Sequence changes in a minibinder against a Flavobacteriaceae surface-adhesin protein E-like domain-containing protein

Target sequence: MKYLIILFFAFYLNANSQTSDWKLLNENEEYKLFTRDHSDKAAWYKIEYKKIKVNETIFGNKQKIKKILILHKFDCENKMIGTLAEISYDENGDTIDSNDYGKYADLENVIPDSLGEMILFKFCN

Starting binder sequence: MRRLREFRVGTMRKENAVVLRLRAVDSDLSSSVELPDEEFEAMAERPGVYEQPEGLILVFDADGEVYAAKE

All structures and binding effects described here are computed rather than measured, and experiments might show otherwise.

Design 1. The change G10→K adds a side chain to the binder's first strand, where glycine makes no lasting contact with the target. The result is a predicted gain in binding. K10 forms a salt bridge with E108 in a target loop, so the benefit probably comes from placing a long, positive side chain within reach of an acidic one. This design becomes the parent sequence.

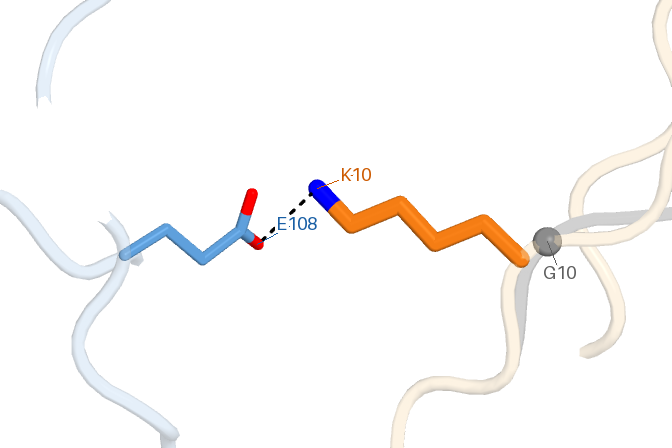
G10→K beside target E108, with the old side chain in gray, the new one in orange and target residues in blue. Only one of the repeated predictions is pictured each time, with dashes for its possible hydrogen bonds; some don't hold up in repeat predictions, and the text doesn't count them.

Design 2. E54→K reverses the charge of a binder loop residue that rests against target F59. Predicted binding is essentially unchanged, and the change is not kept. Lysine also rests against F59, suggesting that this contact uses the hydrocarbon stem common to both side chains. Nearby, binder L56 replaces binder L29 in contacting target I58.

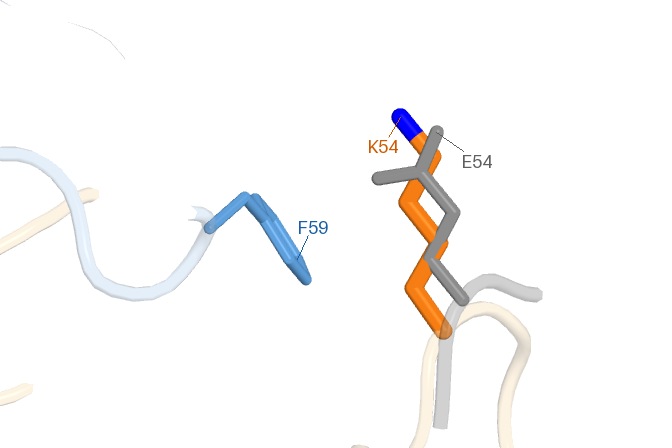
E54→K and target F59.

Design 3. S30→T adds a methyl group to a binder loop serine that only grazes target N55, E56, T57 and I58. The design ranks level with the parent sequence, which is retained. T30 makes a hydrogen bond to target N55, but a polar contact may yield little when both partners must give up water to form it.

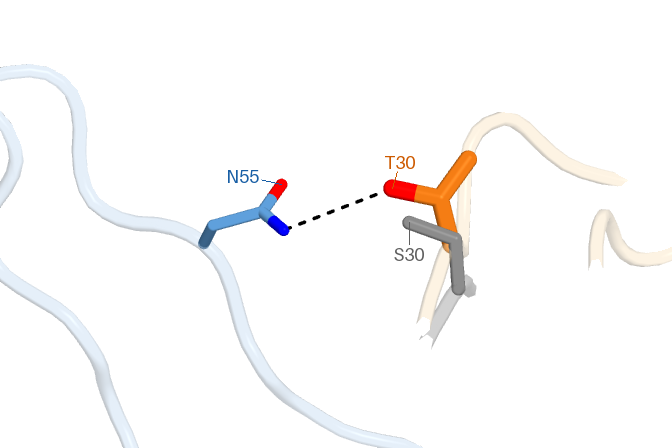
S30→T and target N55.

Design 4. L29→N is combined with E54→K. In the parent sequence, the loop residue L29 packs against target E56 and I58, and E54 against target F59. The pair is expected to enhance affinity greatly. N29 still lies against E56 and now hydrogen-bonds to its backbone, while the backbone of binder S30 bonds to target N55. K54 keeps the F59 contact. Since E54→K alone is neutral in design 2, asparagine is the likely source of the gain: its amide can pair with exposed backbone on the target strand, as leucine's side chain cannot. Both changes enter the parent sequence.

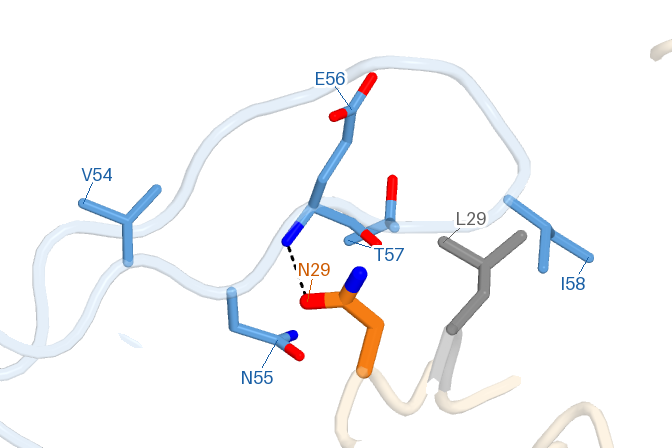
L29→N alongside target V54, N55, E56, T57 and I58.

Design 5. S30→T is paired with S32→R. Binder S30 bonds to target N55 through its backbone, and S32, in the third strand, only brushes target D97. No change in affinity is predicted, and neither change is kept. T30 preserves the backbone bond. R32 forms salt bridges with target E86 and D97, but binder R21 loses its bridge to E86. The arginines appear to compete for the same acidic site, which may cancel any benefit.

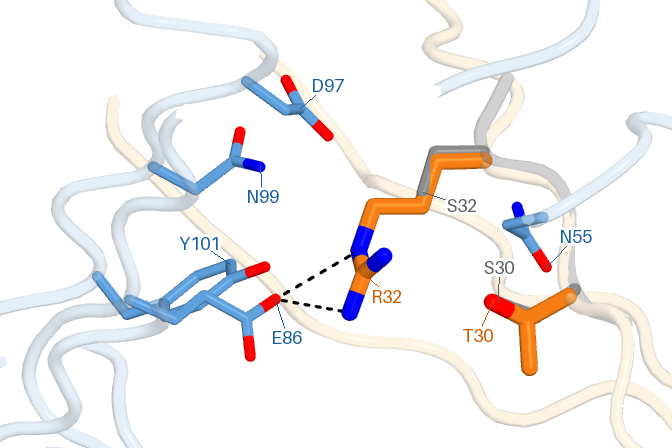
S30→T and S32→R with target N55, E86, D97, N99 and Y101.

Design 6. The changes are N29→L and L35→I. Binder N29 lies against target E56 and bonds to its backbone, whereas L35, in the third strand, has no stable target contact. This design is expected to be a much weaker binder and is discarded. L29 packs against target E56, T57 and I58 but cannot make the hydrogen bond, and the wider nonpolar contact seems a poor substitute. I35 remains off the interface, although an effect on the binder's own packing cannot be excluded.

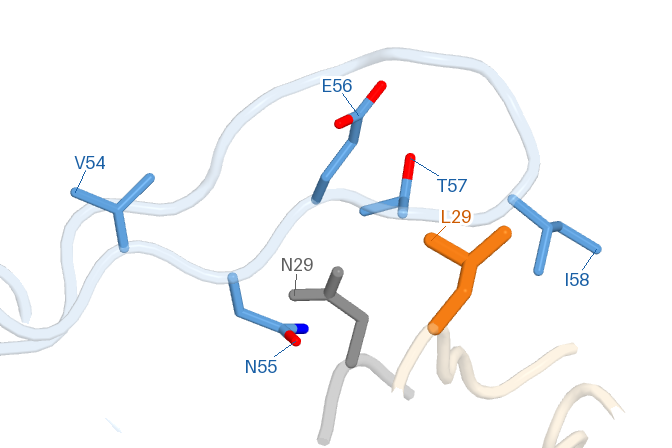
N29→L alongside target V54, N55, E56, T57 and I58.

Design 7. L22→M in the binder's second strand accompanies K70→E in its sixth. L22 makes only marginal contact with target I58, while K70 lies across both I58 and F59. Predicted binding is weaker, so the parent sequence stands. M22 is as marginal as leucine, and E70 touches I58 but no longer F59; binder L56 gains contact with I58. The shorter, negative glutamate may cover this hydrophobic target loop less well, though the two changes are not separated here.

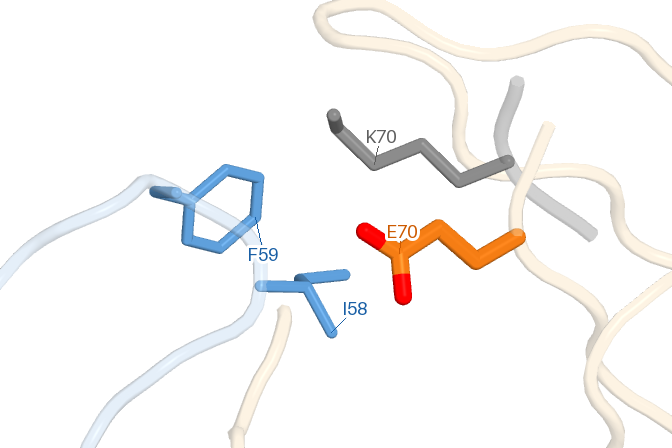
K70→E with target I58 and F59.

Design 8. M12→F and E15→M alter the binder's first strand and the loop after it. M12 packs against target T83 and Y101, and E15 against target Y104. The outcome is a predicted loss, and both changes are dropped. F12 keeps Y101 but loses T83, while M15 still meets Y104. A rigid ring may fit between T83 and Y101 less well than flexible methionine does, but the change at position 15 could also contribute.

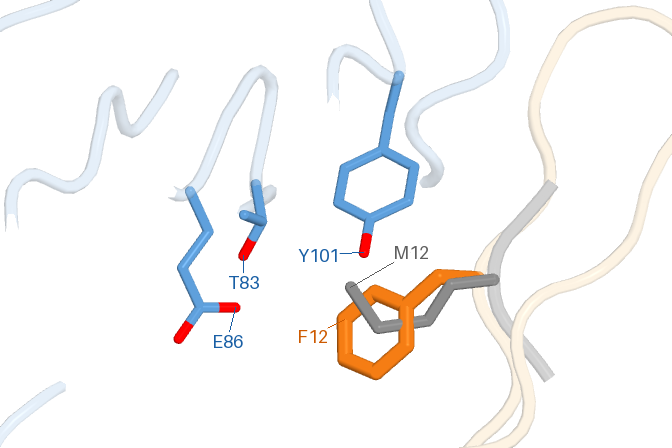
M12→F with target T83, E86 and Y101.

Design 9. L22→I moves the branch point of the binder side chain that skims target I58. Affinity is predicted to stay about the same, and the parent sequence is retained. I22 now packs against I58, and isoleucine generally suits a strand, but the added contact is apparently too modest to matter alone.

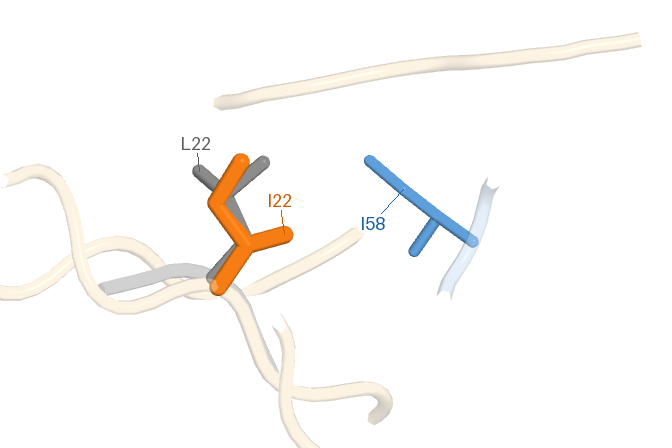
L22→I and target I58.

Design 10. K70→F puts an aromatic ring in place of the binder lysine that lies across target I58 and F59. The change is expected to reduce affinity and is not kept. F70 touches both residues, but binder V33 loses its contact with F59, perhaps because the ring crowds the site. As in design 7, replacing this lysine costs some packing around F59, which suggests that its long, slender chain fits particularly well.

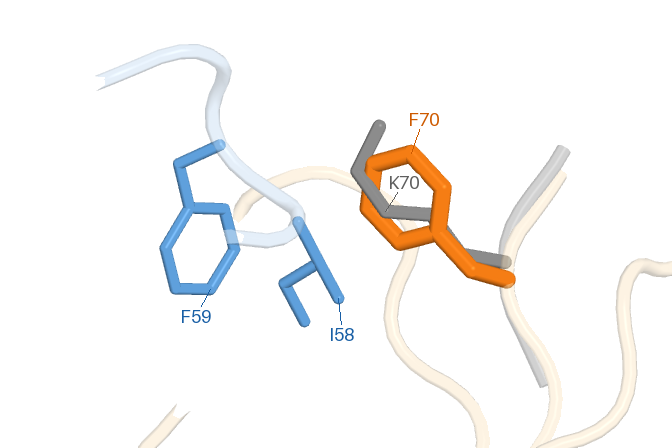
K70→F with target I58 and F59.

Design 11. E15→S and R21→H shorten two binder side chains. E15 rests on target Y104, and R21, in the second strand, forms a salt bridge with target E86. The design ranks lower than the parent sequence and is set aside. S15 scarcely reaches Y104, and H21 hydrogen-bonds to target Y101 instead of pairing with E86. Binder S32 gains a hydrogen bond to target D97, and binder L56 a contact with target I58. These additions seem not to repay the lost salt bridge and tyrosine packing, either of which could account for the result.

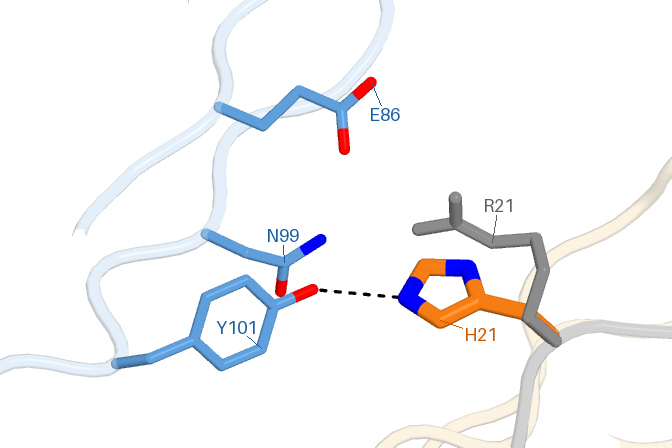
R21→H with target E86, N99 and Y101.

Design 12. A24→G removes the methyl group of a binder loop residue with no persistent target contact. The predicted effect is negligible, and the change is not carried forward. G24 is likewise clear of the target, and the loop appears to tolerate the extra flexibility.

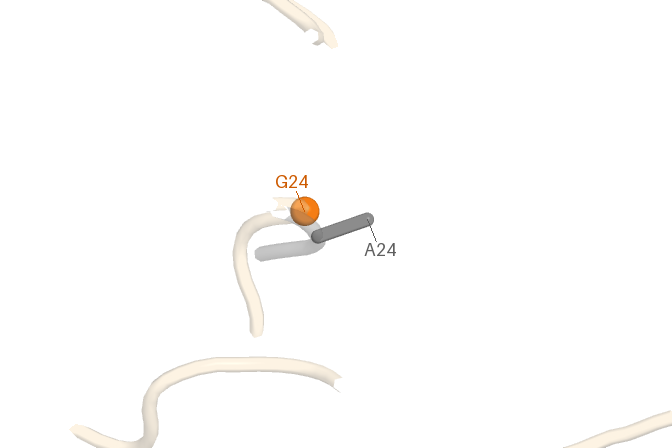
A24→G, with no target residue near enough to be drawn.

Design 13. A24→G is combined with N29→L. Binder A24 is off the interface, while N29 contacts target E56 and bonds to its backbone. A loss of affinity is predicted, and the parent sequence is retained. G24 makes no contact, and L29 touches E56 without the hydrogen bond. The neighboring contacts also shift: binder S30 trades its backbone bond to target N55 for a side-chain bond and a backbone pairing with E56, and binder S31 loses contact with target T57. Because A24→G alone is neutral, the loss points to removal of the asparagine, in agreement with designs 4 and 6.

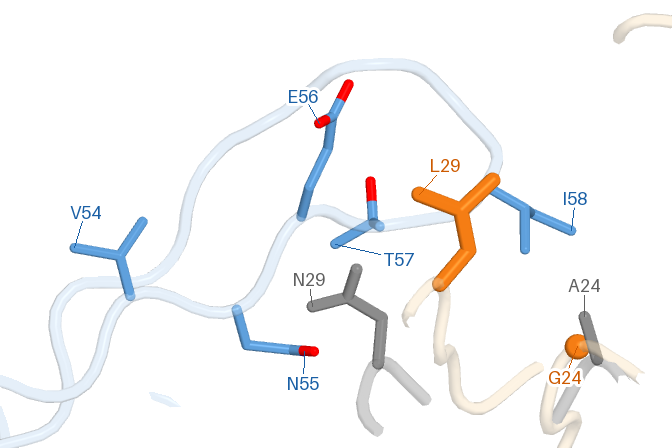
N29→L and A24→G with target V54, N55, E56, T57 and I58.

Design 14. K14→M and E15→R change adjacent residues where the binder's first strand runs into a loop. K14 hydrogen-bonds to target N99 and lies against target Y101, and E15 rests on target Y104. Predicted binding is far weaker, and the design is discarded. The complex has no reliably predicted arrangement, so new contacts cannot be assigned. Methionine lacks the amino group that bonds to N99, and arginine reverses the charge beside Y104; either or both might unsettle this region.

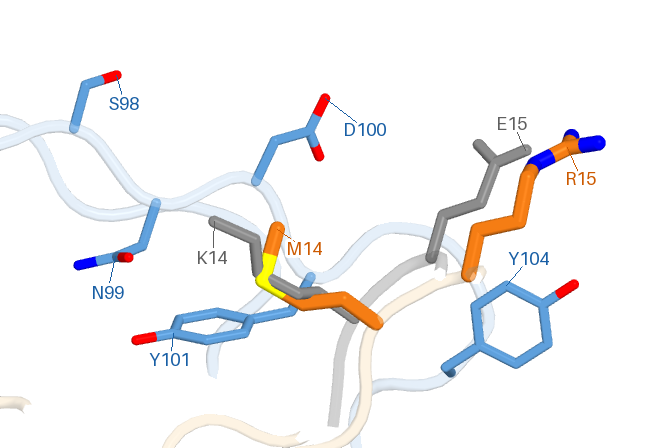
K14→M and E15→R with target S98, N99, D100, Y101 and Y104.

Design 15. The changes are T11→P, N29→K, A44→K and K54→G. Binder T11, in the first strand, and A44, in the helix, have no stable target contacts. N29 bonds to the backbone of target E56, and K54 packs against target F59. Together the changes are expected to reduce affinity, and none is kept. K29 makes a salt bridge with E56 in place of the backbone bond, G54 hardly meets F59, and P11 and K44 stay off the interface. The missing backbone bond fits the earlier results at position 29, but reduced F59 packing or a proline within a strand could also be responsible.

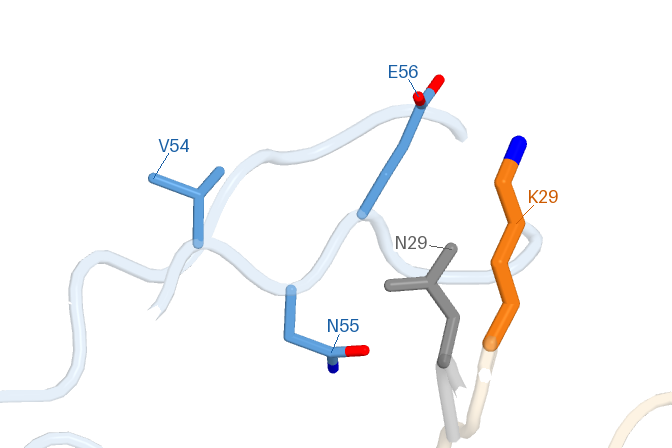
N29→K with target V54, N55 and E56.

Design 16. E34→L replaces an acidic residue in the binder's third strand that lightly touches target N99. The design is expected to be a weaker binder, so the parent sequence stands. L34 makes no lasting target contact, while binder L56 gains one with target I58. These small differences do not explain the result.

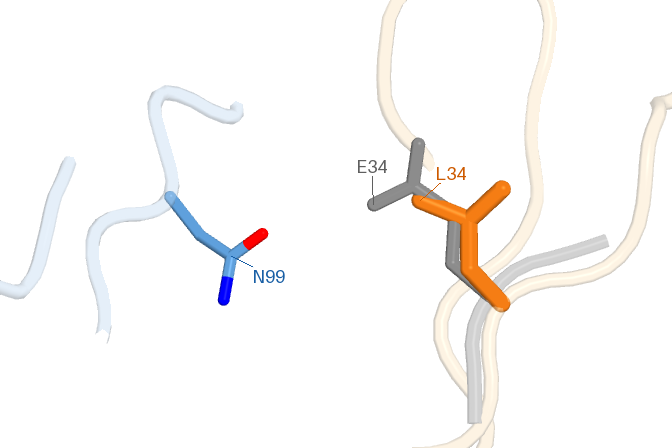
E34→L and target N99.

Design 17. R2→P, L22→I, S30→T and A69→L are made together. Binder R2, near the amino terminus, and A69, in the sixth strand, have no stable target contacts. L22 skims target I58, and the backbone of S30 bonds to target N55. Predicted binding is stronger, and all four changes are kept. I22 packs against I58, T30 preserves the backbone bond, and P2 and L69 remain off the interface. L22→I and S30→T were each neutral when tried alone, so the gain may reflect their combination or an effect of P2 or L69 on the binder's fold. No single change can be credited.

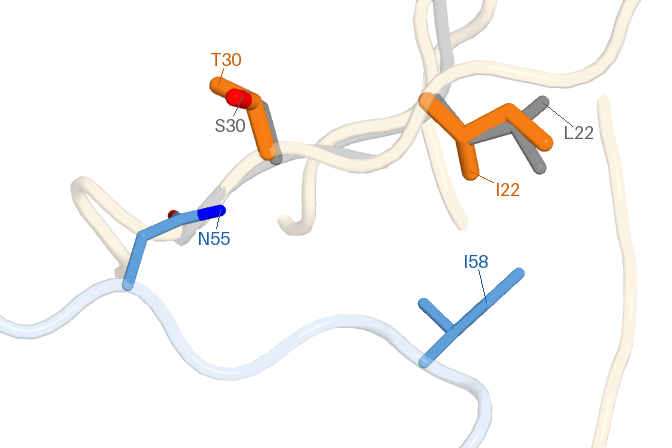
S30→T and L22→I with target N55 and I58.

Design 17 is the best overall and ranks far higher than the starting binder, with a confidently predicted interface. It carries R2→P, G10→K, L22→I, L29→N, S30→T, E54→K and A69→L.

Final binder sequence: MPRLREFRVKTMRKENAVVLRIRAVDSDNTSSVELPDEEFEAMAERPGVYEQPKGLILVFDADGEVYALKE

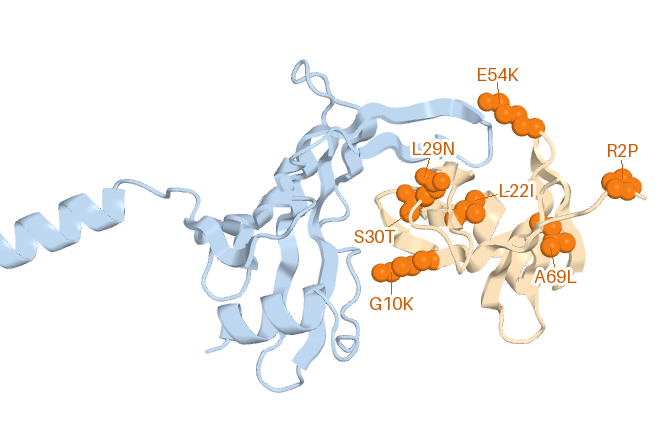
The whole final complex, with the target in pale blue, the binder in pale orange and side chains that differ from the start as orange spheres.

The predictions favor a binder that hydrogen-bonds along the target strand leading into I58. The clearest preference is for asparagine at binder position 29, bonding to the backbone of target E56, supported by binder T30 at target N55 and binder S31 at the backbone of target I58. The exposed target residues I58 and F59 are covered by nonpolar groups from binder F7, I22, V33 and L56 and by the stems of binder K54 and K70. Position 54 accepts either charge on a long side chain. Position 70 favors lysine, which in the final model also bonds to the I58 backbone.

Around the target's tyrosines, the favored designs keep flexible M12 against target T83 and Y101, V19 against Y101, K14 at target N99 and Y101, and E15 against target Y104, although the changes tried here always came in pairs. Long, positive side chains suit the target's acidic residues, with binder K10 at E108 and binder R21 at E86, while binder D28 pairs with target K53.

The predictions disfavor leucine at binder positions 29 and 34 and a bulky ring at position 70. Designs that shorten R21, replace M12 or K14 along with E15, or put lysine at 29 or glutamate at 70 also rank lower, with less certainty about the cause. A second arginine near target E86 brings no predicted benefit, showing that a new contact may add little when it displaces an existing one.